Design review: a three-helix minibinder against a tRNA-binding domain-containing protein from Ostreococcus sp. 'lucimarinus'

Target sequence: MSDDDDDDGAPLCCGEILARVAIDGHDALRLLTIDCGGDAPLKIATNAPNVDVGKKIVVARAGATLRDGTRVTARRVGGVVSEGVVCDSTMVGWSGGGAGTAALLPRDHAVGARAPKTRPRLDGKTTDEGARDAAARETQKAREREEKKAALAAKRAARDAKKAAKKDGES
Starting binder, 69 residues: SEALRELKERNREWFREVFGMPPSEVPPENVQKIRRFFYRRVRREAARRGVPVSDAEIRAFVDREFARQ

Predicted complex (target, then binder):
Amino acid sequence: MSDDDDDDGAPLCCGEILARVAIDGHDALRLLTIDCGGDAPLKIATNAPNVDVGKKIVVARAGATLRDGTRVTARRVGGVVSEGVVCDSTMVGWSGGGAGTAALLPRDHAVGARAPKTRPRLDGKTTDEGARDAAARETQKAREREEKKAALAAKRAARDAKKAAKKDGES
Amino acid sequence: SEALRELKERNREWFREVFGMPPSEVPPENVQKIRRFFYRRVRREAARRGVPVSDAEIRAFVDREFARQ
């Protein structure tokens, strides 16, 4: 037995949504086809509103144990077999995410890899990239302030020139 | 080769069983992701079975399967 054995079920993992279809008779449910890194995709029914093709989510596969002690098994949901659970942030143990919405992963998180212990940045940027973009945005704001200042000065100069020209044109 | 023909046929059959439709019938909004998934699977199966095939030929096979009539 090792410390890895503290997971007596499958770990929560990254799944990529390949397809999302309606389930007849269940307006809030969607059946997802999800690549979790195995030989075949999983079919998972969910009412999470923020799922769409191309998004990466945290999946609890059959054999996982949720934080409330529930063992995930394949079962029928809305008349279809669901092979897992789409986790929300509270199920993963993240702060800052919403209950009842899918816990999202960034585009570069490897399919089938364990869910990270903390909620990741979703825009695919590293912390350094985010800092550079923030600096670039501050530079752009400074440029816009200077352009606005120059535009106001130009408007004032045009107003003064028009006033002066009107004065000269009076005989 | 016969190994390559068998690889292609096995993967066509697998696709129909897993997705319930041929690749050509996949809704357009889903094609990019499912094509990529299928390509990776075919490549993995070729390696597992020792079938000598290039990435370019695998891509050509997959693209043909997703082509619409």
């Amino acid at each position: 037995m090792s410390d890895d054995d503290d997971d007596d079920g499958a770990p929560l993992c990254c799944g990529e949504i390949l397809a999302r279809v309606a389930i007849d008779g269940h307006d809030a449910l969607r059946l997802l086809t999800i690549d979790c890194g195995g030989d075949a995709p999983l079919k998972i029914a969910t009412n999470a509103p923020n799922v769409d093709v191309g998004k990466k989510i945290v999946v609890a596969r059959a054999g996982a144990t949720l934080r409330d002690g529930t063992r995930v098994t394949a079962r029928r949901v809305g008349g279809v077999v669901s092979e897992g659970v789409v986790c929300d942030s509270t199920m993963v143990g993240w702060s800052g995410g919403g209950a009842g919405t899918a816990a999202l992963l960034p585009r570069d998180h490897a399919v089938g890899a364990r869910a990270p212990k903390t909620r990741p940045r979703l825009d695919g940027k590293t912390t350094d990239e985010g800092a550079r973009d923030a600096a670039a945005r501050e530079t752009q704001k400074a440029r816009e302030r200077e352009e606005k200042k120059a535009a106001l000065a130009a408007k004032r100069a045009a107003r003064d020139a028009k006033k002066a020209a009107k004065k000269d044109g009076e005989s | 080769s016969e190994a390559l023909r068998e690889l292609k046929e096995r993967n066509r059959e697998w696709f129909r069983e897993v997705f319930g439709m041929p690749p050509s019938e996949v809704p357009p909004e889903n094609v990019q992701k499912i094509r990529r998934f299928f390509y990776r699977r075919v490549r993995r199966e070729a390696a597992r079975r020792g079938v000598p095939v290039s990435d370019a030929e695998i891509r050509a096979f997959v693209d043909r399967e997703f082509a619409r009539q």

The site is a patch of target strands and loops with mixed chemistry. Ile17, Leu18, Ala19, Ala40, Pro41 and Val53 offer nonpolar surface, Glu16, Asp35 and Asp39 carry negative charge, and Lys43 is positive. Gly37 and Gly38 lie in a loop, where backbone is exposed. The binder residues discussed below sit on its three helices. Every structure and every binding result here was computed, and nothing was tested in a laboratory, so whether any of these designs binds is unknown. Each mutant was compared with the baseline, meaning the best design up to that point.

1. The first mutant carried p.Asn30Gln, on helix 2 of the binder. The starting design had no reliably predicted placement on the target, so the contacts of Asn30 could not be read. Computed binding went up, and this mutant became the baseline. Gln30 was modelled against the target's Ala19 and Val53. Glutamine keeps the amide of asparagine on a longer side chain, which may have helped it reach them.

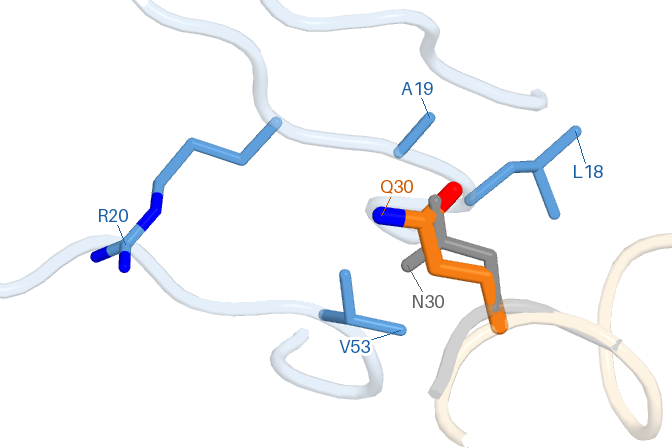
Close-up of p.Asn30Gln, with the old side chain in gray, the new one in orange and target residues Leu18, Ala19, Arg20 and Val53 in blue. These views use one predicted model apiece and draw its polar contacts as dashes; the text counts only contacts that most of the models share.

2. Next came p.Trp14Phe, on helix 1. In the baseline, Trp14 lay against Ala40 and Pro41 in a target loop. The mutant was predicted to bind much worse, and the baseline stayed. No dependable placement was left from which to read contacts for Phe14. Phenylalanine is also aromatic and nonpolar but smaller, so lost contact area is the likely reason.

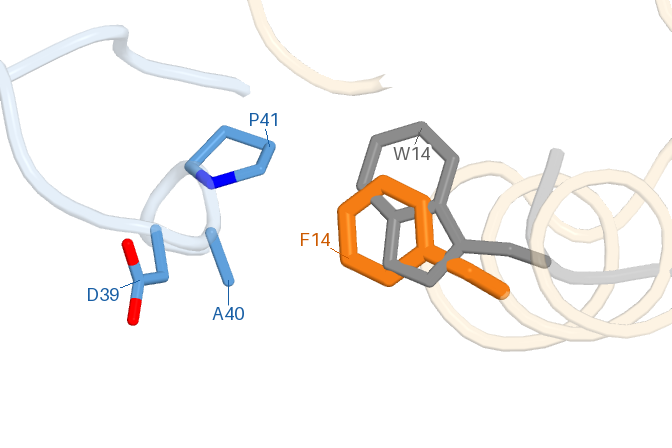
Close-up of p.Trp14Phe beside target residues Asp39, Ala40 and Pro41.

3. This mutant had p.Phe37Glu, on helix 2. Phe37 touched four target residues in the baseline: Leu18, Asp35, Ala40 and Pro41. Computed binding went down sharply, so the mutation was dropped. The model gave no trustworthy pose for Glu37. A negative charge probably suited neither the nonpolar residues there nor the acidic Asp35.

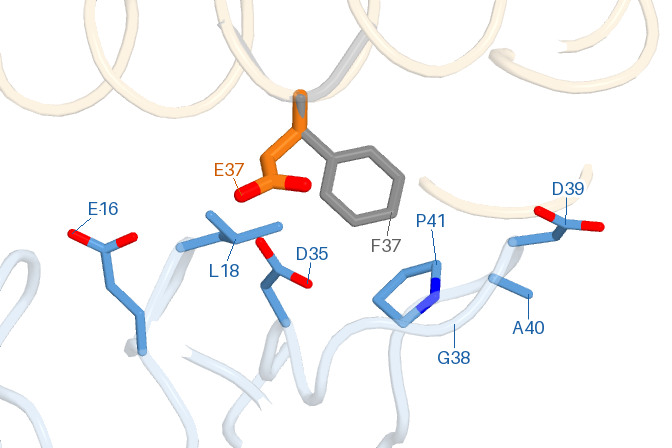
Close-up of p.Phe37Glu, laid onto the earlier design's pose, with target residues Leu18, Asp35, Ala40 and Pro41 among those drawn.

4. The mutation p.Trp14His returned to helix 1, where the baseline's Trp14 still covered the target's Ala40 and Pro41. The mutant was predicted to bind far worse and was not kept. Its placement was too uncertain to assign contacts to His14. Histidine is smaller and more polar than tryptophan, a likely poor match for an alanine and a proline.

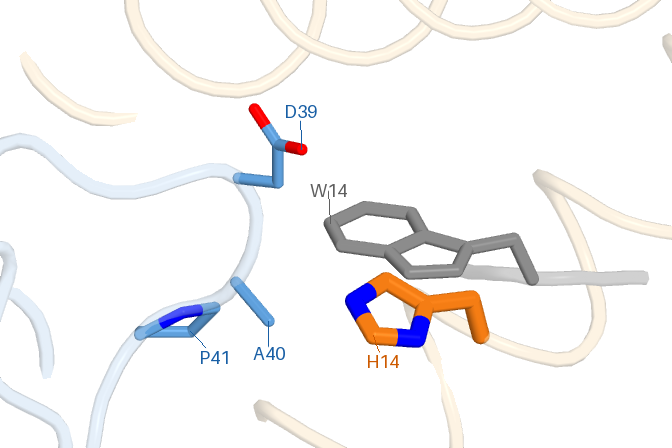
Close-up of p.Trp14His beside target residues Asp39, Ala40 and Pro41.

5. In p.Phe37His, an aromatic ring was retained at the position that met the target's Leu18, Asp35, Ala40 and Pro41. Computed binding again went down by a large margin, and the baseline was unchanged. His37 had no contacts that could be read with confidence. Being aromatic was evidently not sufficient in the model; the ring's added polarity may have counted against it.

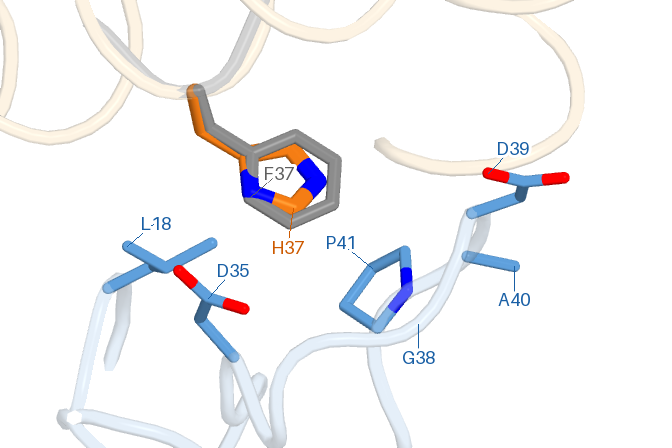
Close-up of p.Phe37His, laid onto the earlier design's pose, with target residues Leu18, Asp35, Ala40 and Pro41 among those drawn.

6. The mutant p.Trp14Ser put a very small polar side chain where Trp14 had rested on the target's Ala40 and Pro41. It was predicted to bind much worse, and the baseline carried on. The complex had no settled pose in the prediction. Serine has too little nonpolar surface to replace tryptophan, which probably explains the drop.

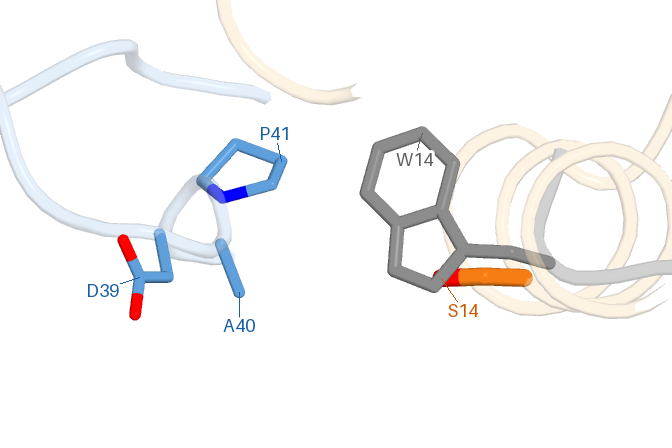
Close-up of p.Trp14Ser beside target residues Asp39, Ala40 and Pro41.

7. Then p.Ile34Met was tried on helix 2. The baseline's Ile34 touched Leu18 on a target strand. Computed binding went down, though not as steeply as for the mutants at positions 14 and 37, and isoleucine was kept. Contacts for Met34 could not be assigned. Both side chains are nonpolar, so polarity does not explain the loss; methionine's longer, more flexible shape may have fitted less well.

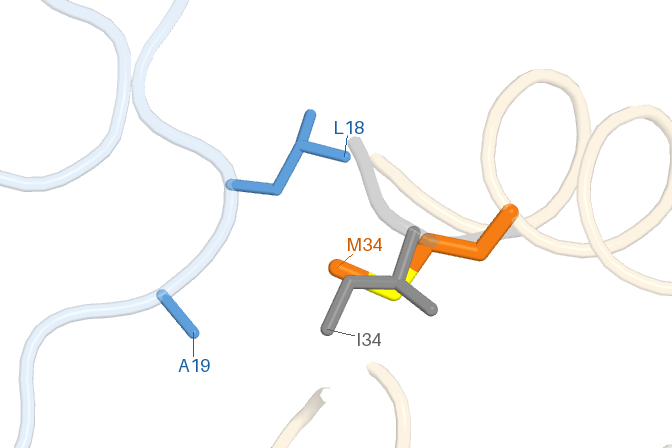
Close-up of p.Ile34Met beside target residues Leu18 and Ala19.

8. With p.Phe37Met, the side chain facing the target's Leu18, Asp35, Ala40 and Pro41 stayed large and nonpolar but was no longer aromatic. The mutant was predicted to bind far worse, leaving the baseline in place. No firm placement emerged for Met37. Together with the histidine result, this suggests that the position favors a side chain both nonpolar and aromatic.

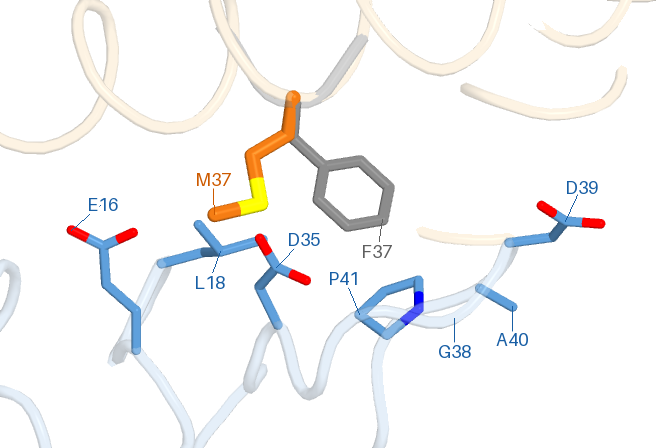
Close-up of p.Phe37Met, laid onto the earlier design's pose, with target residues Leu18, Asp35, Ala40 and Pro41 among those drawn.

9. The mutation p.Trp14Tyr offered another aromatic side chain to the target's Ala40 and Pro41, the residues Trp14 touched in the baseline. Computed binding went down heavily, and tryptophan remained. The predicted pose was not reliable enough to show what Tyr14 met. Tyrosine is smaller than tryptophan and carries a polar hydroxyl, and either difference could have mattered.

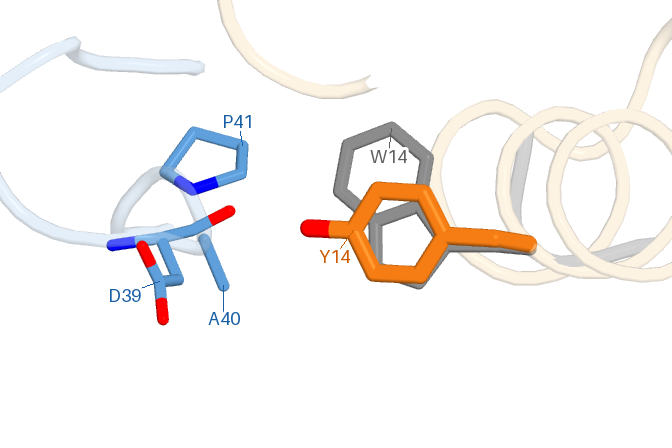
Close-up of p.Trp14Tyr, laid onto the earlier design's pose, beside target residues Asp39, Ala40 and Pro41.

10. On helix 1, p.Phe19Arg replaced a phenylalanine that lay against Thr33 on a target strand. The mutant was predicted to bind much worse, so the baseline did not change. Arg19 had no confidently modelled partner. The likely cause is the exchange of a nonpolar aromatic ring for a charged chain.

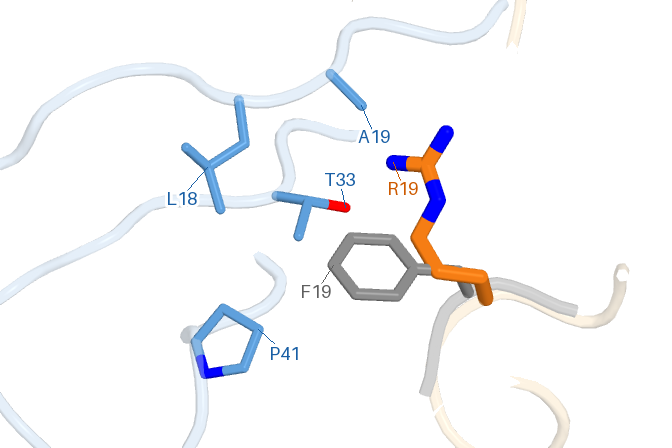
Close-up of p.Phe19Arg, laid onto the earlier design's pose, beside target residues Leu18, Ala19, Thr33 and Pro41.

11. Position 30 was revisited with p.Gln30Thr. Gln30, introduced by the first mutation, rested on the target's Ala19 and Val53. Computed binding went down, and glutamine was retained. Where Thr30 would sit remained unclear in the prediction. Threonine is shorter, so it may have failed to reach the same surface.

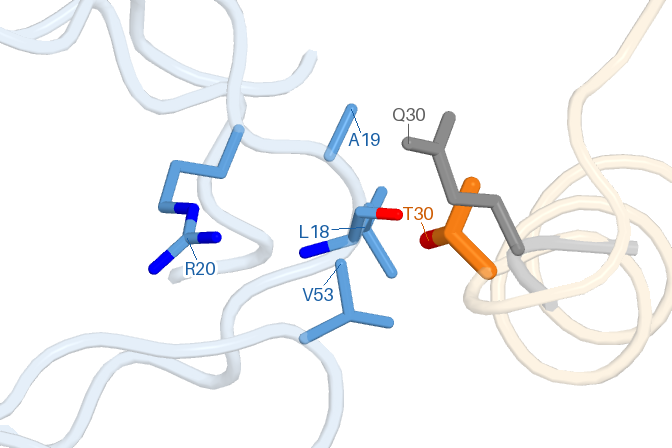
Close-up of p.Gln30Thr, laid onto the earlier design's pose, beside target residues Leu18, Ala19, Arg20 and Val53.

12. The next mutant, p.Ile34Asp, placed an acid where Ile34 had met the target's Leu18. It was predicted to bind far worse, a larger loss than methionine had caused at this position, and was set aside. Asp34 had no readable contacts. A charged side chain is a poor partner for leucine, which is probably why.

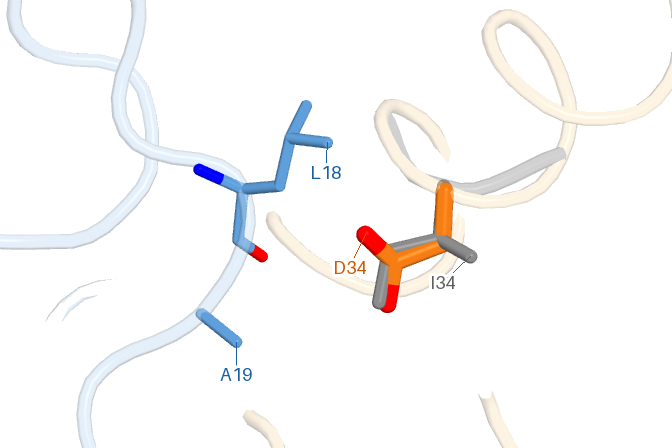
Close-up of p.Ile34Asp, laid onto the earlier design's pose, beside target residues Leu18 and Ala19.

13. Helix 3 was changed by p.Phe61Tyr. Phe61 had no lasting contact with the target in the baseline. Computed binding went up, and this mutant became the new baseline. Tyr61 did not touch the target steadily either, but the whole pose shifted. The backbones of binder residues Glu17 and Val18 gained hydrogen bonds to the target's Lys43 and Thr33, and Phe19 gained contact with Leu18. In exchange, Trp14 and Val18 lost contact with Pro41, and Gln30 lost Ala19. These mixed changes do not explain the gain.

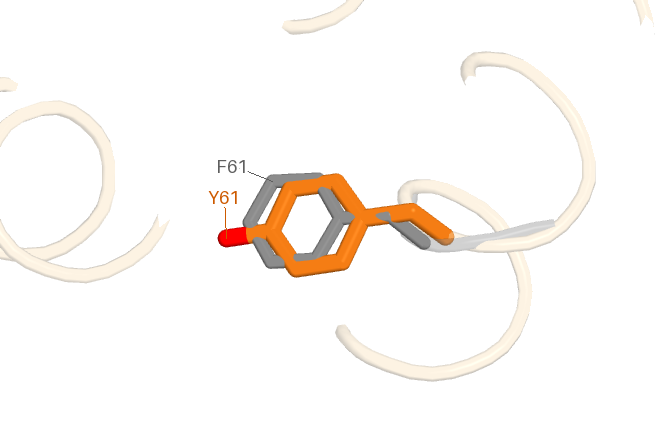
Close-up of p.Phe61Tyr, with the old binder laid onto the new pose; no target residue is close enough to be drawn.

14. In the new baseline, p.Gln30Asn restored the starting design's residue at position 30, where Gln30 now touched only Val53 of the target. The mutant was predicted to bind much worse, and glutamine stayed. Asn30 could not be placed with confidence. Asparagine has the same amide on a shorter chain, so length is the likely difference.

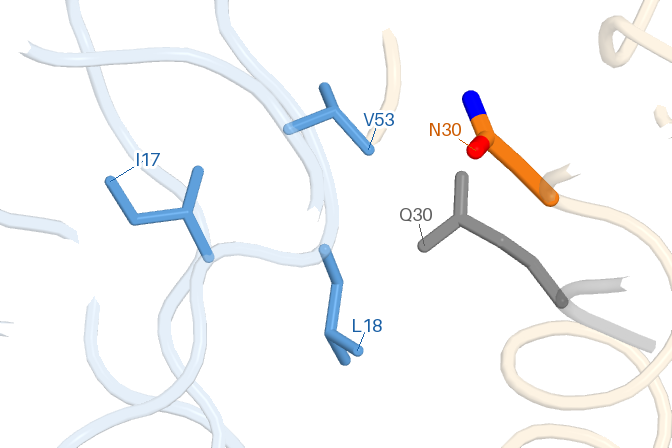
Close-up of p.Gln30Asn beside target residues Ile17, Leu18 and Val53.

15. The mutation p.Lys33Leu, on helix 2, removed a lysine that lay against the target's Glu16 and formed a salt bridge with it. Computed binding went up by a large margin, and the mutant became the baseline. Leu33 still touched Glu16 and added Val53, a plausible nonpolar partner. The pose also moved. Trp14 gained contact with Ala40 and Pro41, and Val18 with Pro41, while the backbone hydrogen bonds from Glu17 to Lys43 and from Val18 to Thr33 were lost, as was a salt bridge from Arg36 to Asp35. The gain therefore cannot be credited to the Leu33 contacts alone.

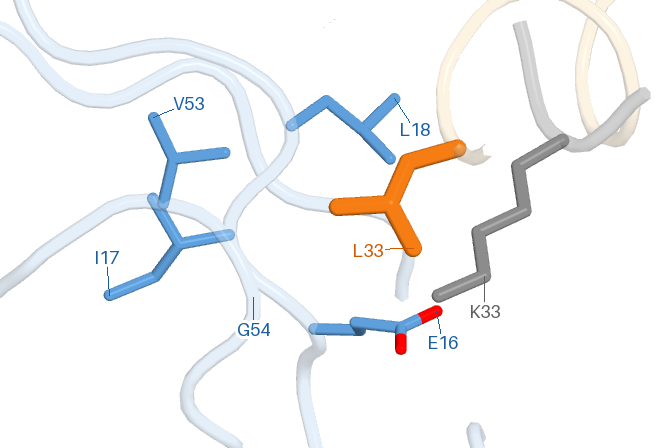
Close-up of p.Lys33Leu beside target residues Glu16, Ile17, Leu18, Val53 and Gly54.

16. Last came p.Arg36Asn, also on helix 2. Arg36 formed a salt bridge with the target's Glu16 in the baseline. Predicted binding was essentially level, and the baseline was kept. Asn36 made no lasting contact with the target. Asparagine is uncharged and cannot replace the salt bridge, so that bridge seems to have counted for little in the computed result.

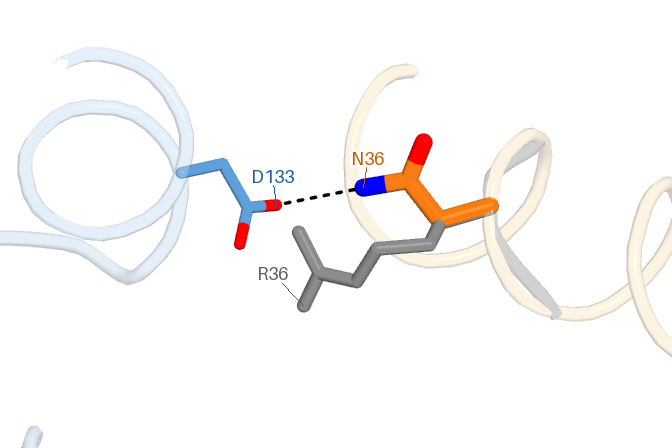
Close-up of p.Arg36Asn, with the old binder laid onto the new pose and target residue Asp133 drawn.

The best design overall was the baseline set by p.Lys33Leu. It carried p.Asn30Gln + p.Lys33Leu + p.Phe61Tyr and was predicted to bind far better than the starting design.

Final binder: SEALRELKERNREWFREVFGMPPSEVPPEQVQLIRRFFYRRVRREAARRGVPVSDAEIRAYVDREFARQ

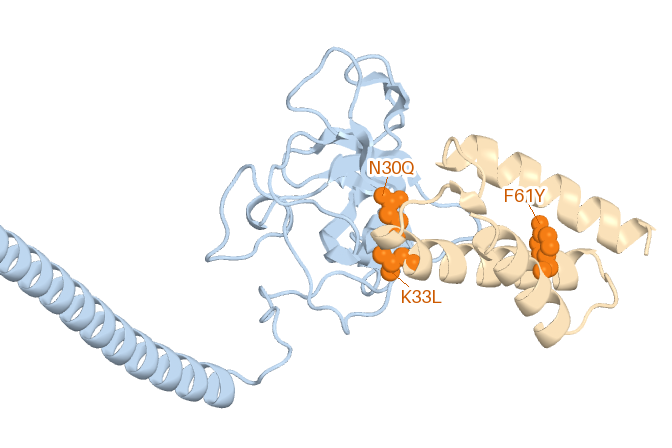
The whole final complex, with the target in pale blue, the binder in pale orange and the side chains that differ from the start as orange spheres.

What this target wants, as far as the predictions show, is a nonpolar core on helices 1 and 2. They favor tryptophan at position 14, against Ala40 and Pro41; all four replacements, even the aromatic ones, fared much worse. They favor phenylalanine at 37, against Leu18, Asp35, Ala40 and Pro41, where acidic, polar aromatic and flexible nonpolar side chains all failed to match it. Phe19 and Ile34 should stay nonpolar, and isoleucine was preferred to methionine at 34.

At 30, near Ala19 and Val53, glutamine did better than the shorter asparagine and threonine. At 33, leucine was strongly favored over lysine, though the pose moved as well. Tyrosine at 61 helped for reasons the contacts do not reveal.

Around this core, the final model pairs Arg40 with Asp35, and Arg44 and Arg48 with Asp39, while the side chains of Arg40, Arg41 and Arg44 also form hydrogen bonds to the backbone of the loop from Gly37 to Asp39. Positive charge suits that acidic loop, but none of these four arginines was varied, so their importance is untested. Arg36 looks open to change. The predictions advise against putting charge at 19, 34 or 37, or shrinking the side chain at 14 or 30.